Varying a nanobody against a DUF1772-domain protein

This site on a DUF1772-domain-containing protein from Botryosphaeriales posed a mixed chemical problem. Hydrophobic side chains lay among charged residues and exposed backbone, so a binder had to cover greasy surface without leaving buried polar groups unpaired.

Target sequence: MSPPVPAFLEPVPVSIRLAQAVGITASAFMCGQSAAASFLLTPSLLEAPAPLLARQWLKARNIYMKINLPSVAGSVALFGWLASRELPDSMPRQLYTAAALLYFAKIPYSFLFLHPTDMALQAKAASFATTSTVDTAAEVGLAKEETTHALADKWATINLGRAILGFTGAACAVWATLGRVDVIRYRL

Starting nanobody: QVQLQESGGGLVQAGGSLRLSCTTSGFTSDIQAMSWFRQAPGEEREFVGAIDRRDGTTYYADSVKGRFTISRDNAKNTFYLQMNSLKTEDTAVYYCAAIEVSPYTNERYEYWGQGTQVTVSS

Backbone model:
Amino acid sequence: MSPPVPAFLEPVPVSIRLAQAVGITASAFMCGQSAAASFLLTPSLLEAPAPLLARQWLKARNIYMKINLPSVAGSVALFGWLASRELPDSMPRQLYTAAALLYFAKIPYSFLFLHPTDMALQAKAASFATTSTVDTAAEVGLAKEETTHALADKWATINLGRAILGFTGAACAVWATLGRVDVIRYRL
Amino acid sequence: QVQLQESGGGLVQAGGSLRLSCTTSGFTSDIQAMSWFRQAPGEEREFVGAIDRRDGTTYYADSVKGRFTISRDNAKNTFYLQMNSLKTEDTAVYYCAAIEVSPYTNERYEYWGQGTQVTVSS
Repeated sequence: MSPPVPAFLEPVPVSIRLAQAVGITASAFMCGQSAAASFLLTPSLLEAPAPLLARQWLKARNIYMKINLPSVAGSVALFGWLASRELPDSMPRQLYTAAALLYFAKIPYSFLFLHPTDMALQAKAASFATTSTVDTAAEVGLAKEETTHALADKWATINLGRAILGFTGAACAVWATLGRVDVIRYRL
Repeated sequence: QVQLQESGGGLVQAGGSLRLSCTTSGFTSDIQAMSWFRQAPGEEREFVGAIDRRDGTTYYADSVKGRFTISRDNAKNTFYLQMNSLKTEDTAVYYCAAIEVSPYTNERYEYWGQGTQVTVSS
């Protein structure tokens, strides 16, 4: 008689646990620094005269893009891969897929809602390239909504929405990770 | 409640073929594997084969390897046992089973069908 083939529980592989720990930590960290651009960095920059504000905003924006664009691509790839390791139609698979989609959604969000303000602030930085950074009168007479200060504040407000997309995605990934279970295997 | 129902059993001549179906109702997304067992009169229940829901990997007992094939229809919540080249010693009651591992608790649960009779005549 053939003996029954035992089904056993195999622990979640170390490679998946490392991907979960490192990937979620890195993704959440990047969402935190993105949010800090809105509630920490921008309010500090708003105390500067318009030429200095525009210059500093542009420098911060360029650093942000160099770091955050690869981070979005990496997070989408990671959460997509983690989703592919889950049972079809399972809650963890849906949550990792949602996390990947929310991180990807930062790209169209940026294009639809941040791009006009981003372009306007870049134009301000270019127009002040030779202006004294301490010139407090550089924008005297401009409509309030056309000032560098108004544009930077608008940017920070819309950017916070982008950060919330990332935070929601990271929360979905954490919840999926907490629900990951051992895998049934058969030894023949 | 996960419930399993076998169908497709019956009488067949040796060398013939038969396909069993196992239909699941109340299916949960936490079911990791579906399996077939059989029990001949006076014998212990014997593992026949299984399919892993995650990647579709199939497992077979040595006594049926090469003759039986397990498949699953994801859309219909049904999995199948295709039995070819049947022998009289394949005569048994065939059961389908499902194994669930609950999220967060890692608790293992097993669900069983009522069984379907397969008789192979010489």

All structures and outcomes here came from computation, and none from an experiment. Each variant was compared with the parent sequence, meaning the best design up to that point. Mutations always refer to the nanobody, and numbering is sequential along each chain.

1. At first pass, Ser29 to Val with Arg54 to Asn seemed to hurt predicted binding badly. In the parent, Ser29 in CDR1 rested on target Asp89 and Ser90, while Arg54 in CDR2 formed a salt bridge with target Glu86 and hydrogen-bonded to the Arg85 backbone. The variant could not be placed reliably, perhaps for want of that charge pair.

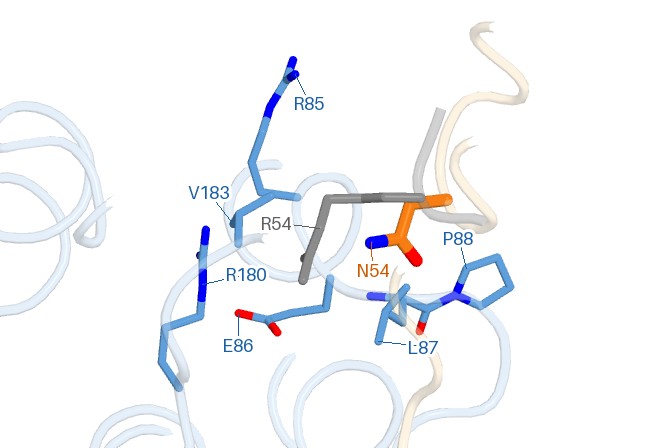
Arg54 to Asn overlaid on the parent's pose near target Arg85 and Glu86, with the old side chain gray, the new one orange and target residues blue. Here and below, any dashes link polar atoms that lie close in one sampled model; the discussion ignores those that don't recur across predictions.

2. Under Tyr59 to His and Arg108 to Asn, predicted affinity moved sharply downward. Tyr59 in CDR2 had leaned on target Tyr186, and Arg108 in CDR3 had bonded to the backbone of target Ala7. No dependable complex emerged to show which change mattered.

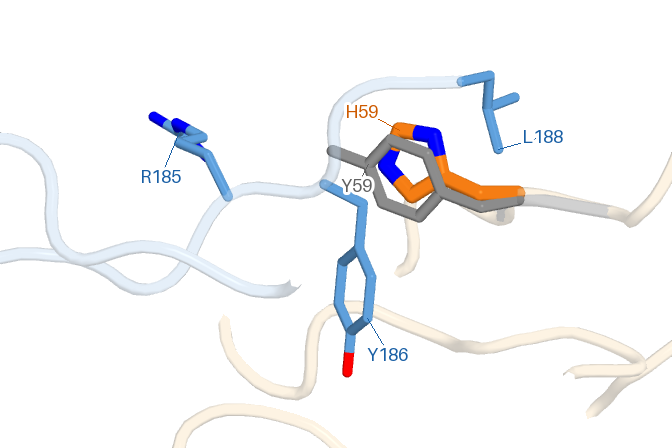
Tyr59 to His overlaid on the parent's pose near target Tyr186 and Leu188.

3. When Arg108 to Gln and Glu110 to Asp went into CDR3, modelled affinity rose. Gln108 gave up the bond to target Ala7 and only grazed Leu9 and Ile184, while neither acid at binder position 110 made steady contact. The contacts did not explain the gain. This variant became the parent sequence.

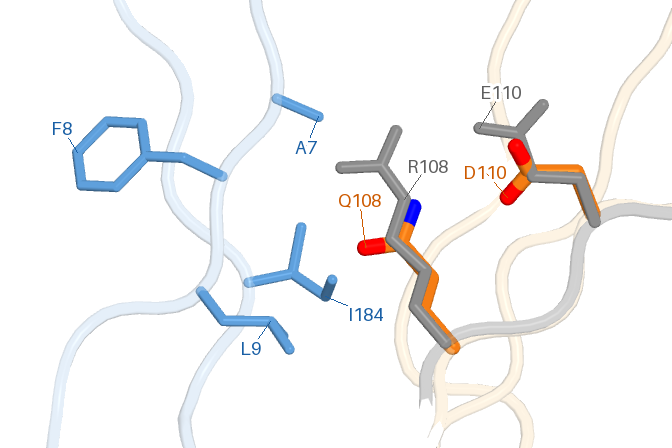
Arg108 to Gln and Glu110 to Asp, with target Ala7, Leu9 and Ile184.

4. Against the new parent, Gln32 to Tyr, Asn106 to Lys and Gln108 to Leu were together predicted to be far worse. Gln32 in CDR1 had hydrogen-bonded to the target backbone at Asp182 and Ile184, and Asn106 in CDR3 had also bonded to Asp182, whereas Gln108 made little contact. Disrupting that polar network may explain why no credible pose was found.

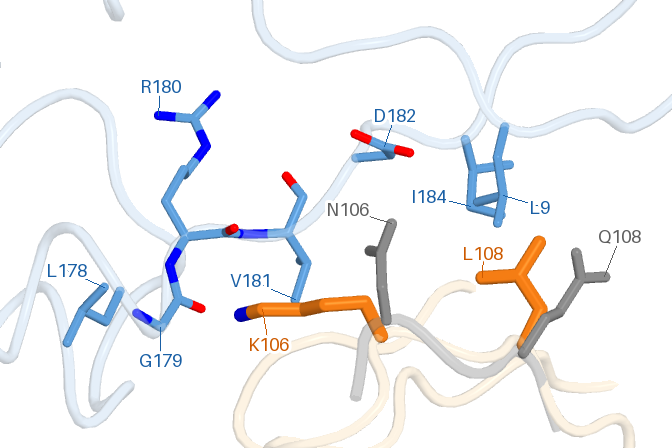
Asn106 to Lys and Gln108 to Leu overlaid on the parent's pose near target Leu9 and Asp182.

5. The substitutions Gln32 to Val, Ala50 to Trp and Ile99 to Phe greatly reduced computed affinity. Ala50 in CDR2 had sat against target Tyr186, and Ile99 in CDR3 against target Ile184. The new arrangement was uncertain, but larger rings may have crowded these spots, and valine cannot form side-chain hydrogen bonds.

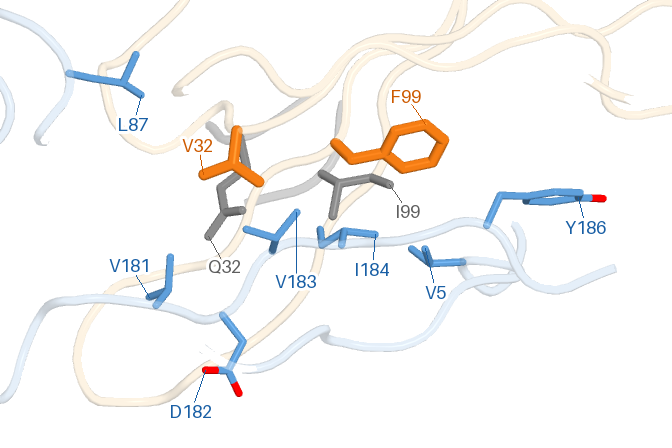
Gln32 to Val and Ile99 to Phe, with target Asp182, Ile184 and Tyr186.

6. On a quick look, Gln32 to Ala with Asn106 to Lys appeared to weaken predicted binding. Ala32 still touched target Ile184 but lost glutamine's backbone bonds. Lys106 left target Asp182 for the Arg180 backbone, and binder Arg54 shifted its bond from target Arg85 to Val181. Neither mutation could be blamed alone.

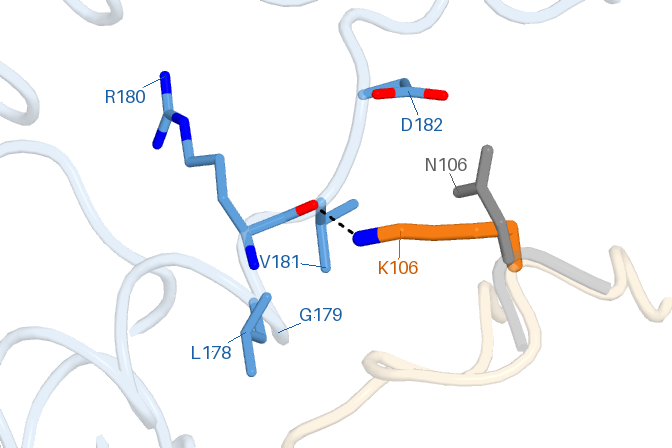
Asn106 to Lys, with target Arg180 and Asp182.

7. With Arg53 to Gly and Tyr104 to Trp, expected affinity dropped steeply. Arg53 in CDR2 had only brushed target Leu87 and Pro88, but Tyr104 in CDR3 had nestled against target Trp175, Leu178 and Gly179, hydrogen-bonding to Trp175. No reliable pose remained. Tryptophan is bulkier and lacks the hydroxyl, and glycine may have loosened its loop.

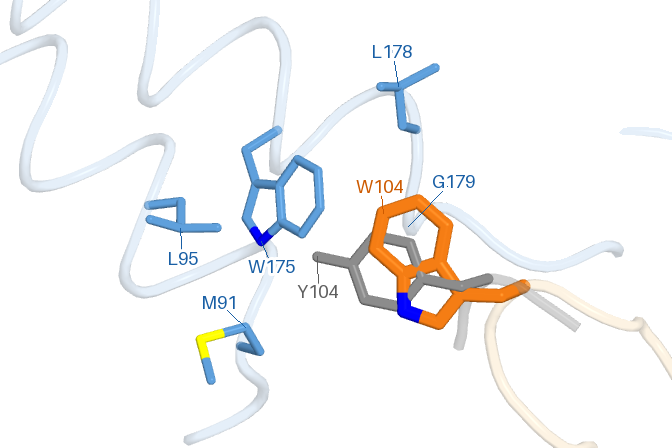
Tyr104 to Trp, with target Trp175, Leu178 and Gly179.

8. When Ala33 to Ser, Tyr59 to Asn and Ile99 to Leu were introduced, predicted affinity fell. Binder positions 33 (CDR1) and 59 both lost contact with target Tyr186. Leu99 scarcely reached target Ile184, which also lost its packing against binder Gln32 and Val101. Poorer coverage of this hydrophobic strand was a plausible cause.

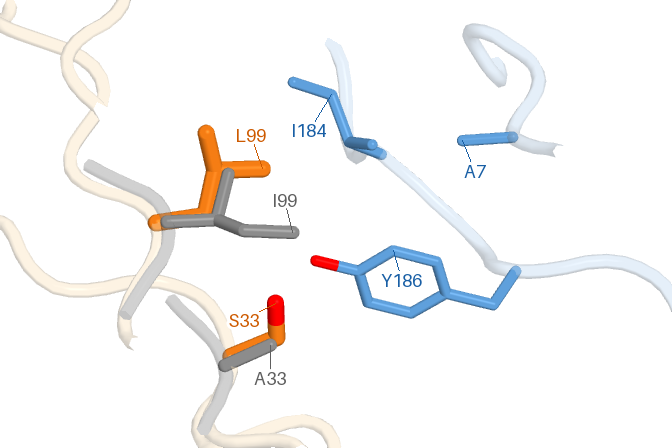
Ile99 to Leu and Ala33 to Ser, with target Ile184 and Tyr186.

9. Compared with the parent, Asp30 to Asn plus Asp52 to Asn was predicted to be better. In CDR1, position 30 still just skimmed target Leu87. In CDR2, Asn52 turned a marginal contact into a hydrogen bond with the backbone of target Ile184, possibly because an amide can donate where a carboxylate cannot. Binder Asp55 also gained a salt bridge to target Arg185. Both mutations were carried forward.

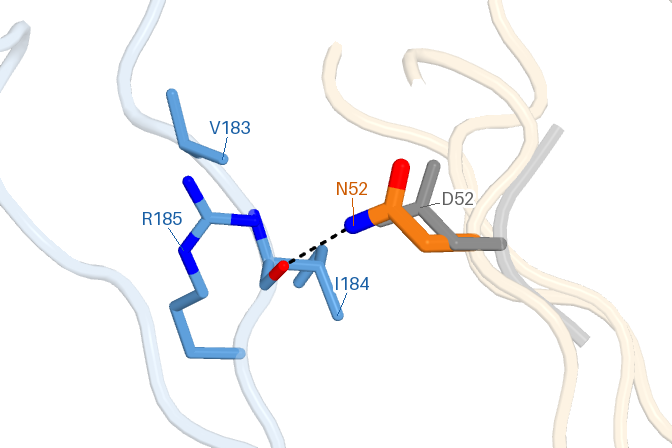
Asp52 to Asn, with target Ile184 and Arg185.

10. The Asn30 to Trp and Tyr59 to Val substitutions severely reduced modelled affinity. Asn30 had hardly met target Leu87, while Tyr59 had lain against target Tyr186. Valine may have been too short or tryptophan too large, but there was no trustworthy structure to check.

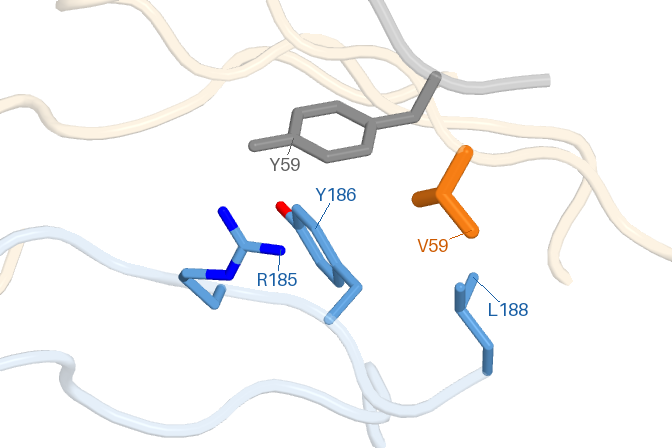
Tyr59 to Val, with target Tyr186 and Leu188.

11. A pass over Tyr59 to Ile, Asn106 to Lys and Gln108 to Arg suggested a gain in predicted binding. Ile59 kept the contact with target Tyr186, which binder Ser35 and Phe37 now also engaged. Lys106 exchanged target Asp182 for backbone bonds at Leu178 and Arg180, and the restored Arg108 bonded to the backbone of target Val5 and Ala7. The recently gained bonds of binder Asn52 and Asp55 disappeared. All three mutations entered the parent sequence. Lys106 had featured in two poorer variants, so the accompanying residues evidently mattered.

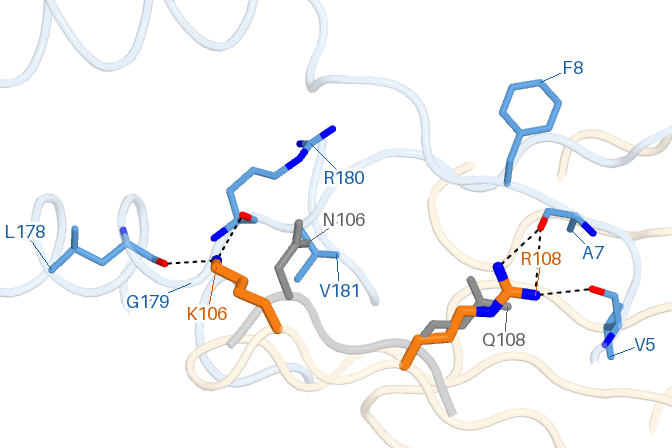
Asn106 to Lys and Gln108 to Arg, with target Val5, Ala7, Leu178 and Arg180.

12. Under Ser35 to Asp, Ile99 to Tyr and Asp110 to Asn, computed affinity moved downward. Asp35 in CDR1 preserved serine's hydrogen bond to target Tyr186. Tyr99 kept target Ile184 and reached Leu9 but lost Val5 and Tyr186. Asn110 dropped the backbone bond that Asp110 had by then formed with target Val5, suggesting a looser hold on the target's N-terminal segment.

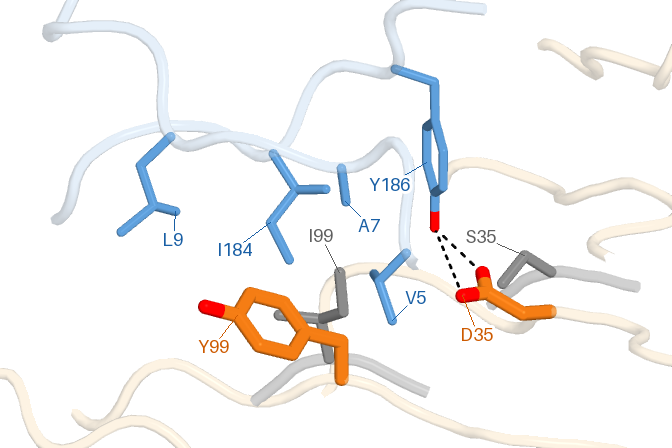
Ile99 to Tyr and Ser35 to Asp, with target Val5, Ile184 and Tyr186.

13. When Ser29 to Leu and Lys106 to Leu were put into the binder, predicted affinity fell a long way. Position 29 went from a light touch to packing against target Asp89. Leu106 lay against target Val181 but lost lysine's bonds to Leu178 and Arg180. The added nonpolar contact apparently did not compensate.

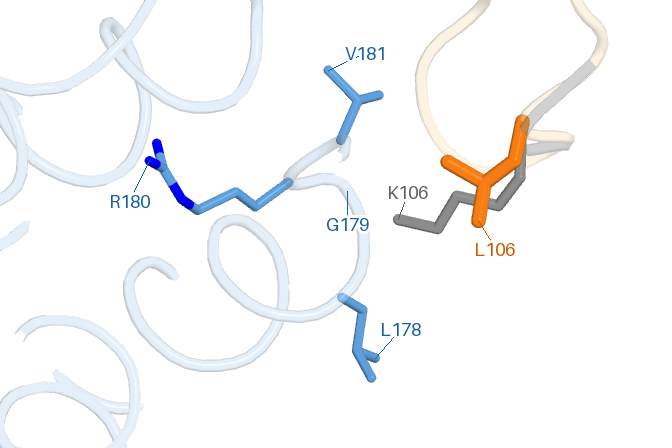
Lys106 to Leu, with target Leu178, Arg180 and Val181.

14. Relative to the parent, Ala50 to Asn, Ala97 to Trp and Lys106 to Met gave a far worse prediction. Ala50 had adjoined target Tyr186, and Ala97 in CDR3 had just reached target Val5. No convincing complex was obtained. Crowding may have contributed, and methionine lacks the amine with which lysine could bond to the target backbone.

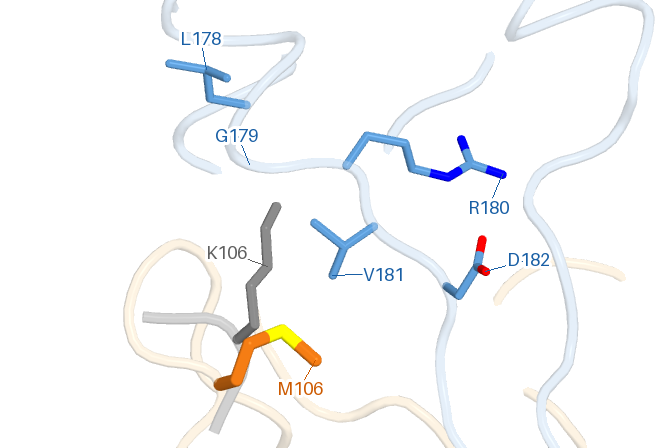
Lys106 to Met, with target Leu178 and Arg180.

15. The Ser29 to Leu and Tyr104 to Ser substitutions strongly reduced expected affinity. Leu29 stayed at the fringe, near target Leu87 and Asp89. Ser104 kept none of tyrosine's contacts with target Met91, Trp175, Leu178 and Gly179. The missing ring was a likely cause, although Leu29 was shared with variant 13, and in both cases binder Pro103 lost contact with target Pro92.

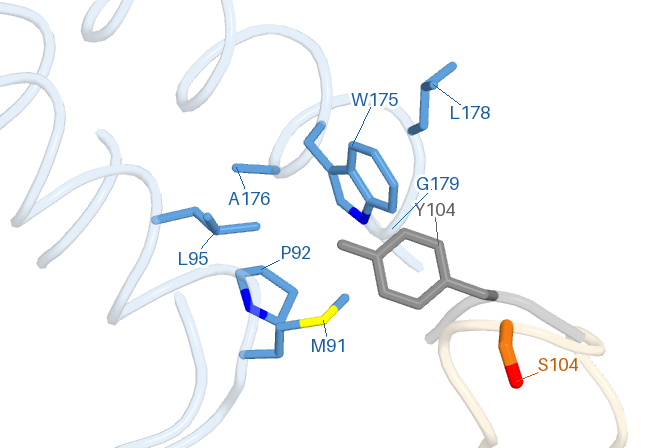
Tyr104 to Ser, with target Met91, Trp175 and Leu178.

The best design was variant 11, predicted to bind far better than the start. Its net mutations were Asp30 to Asn, Asp52 to Asn, Tyr59 to Ile, Asn106 to Lys and Glu110 to Asp.

Final sequence: QVQLQESGGGLVQAGGSLRLSCTTSGFTSNIQAMSWFRQAPGEEREFVGAINRRDGTTIYADSVKGRFTISRDNAKNTFYLQMNSLKTEDTAVYYCAAIEVSPYTKERYDYWGQGTQVTVSS

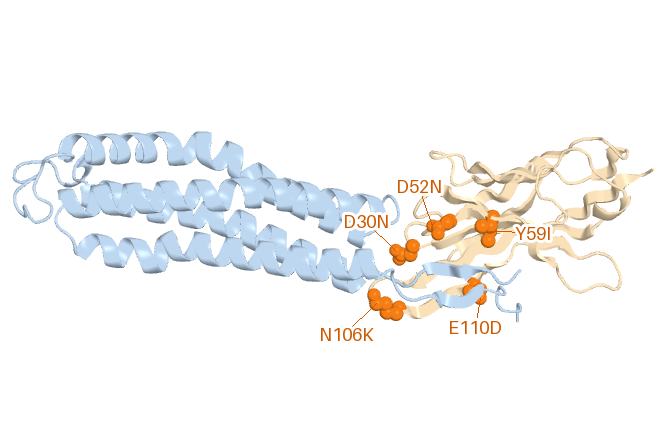
The final complex, with the target pale blue, the binder pale orange and side chains that differ from the start as orange spheres.

The predictions favored a close, largely nonpolar fit around target Ile184 and Tyr186. The binder supplied small alanines at 33 and 50, isoleucines at 59 and 99, framework rings at 37 and 47, and a hydrogen bond from Ser35. Binder Tyr104 covered the patch around target Trp175, and binder Arg54 paired with target Glu86.

Exposed target backbone was met by long donors at binder positions 106 and 108, although amides there also appeared in improved designs. The predictions argued against replacing binder Gln32 or Tyr104, enlarging position 50, placing aromatics at 99, or putting hydrophobic residues at 29 or 106. Because every variant combined mutations, each of these preferences remains an inference.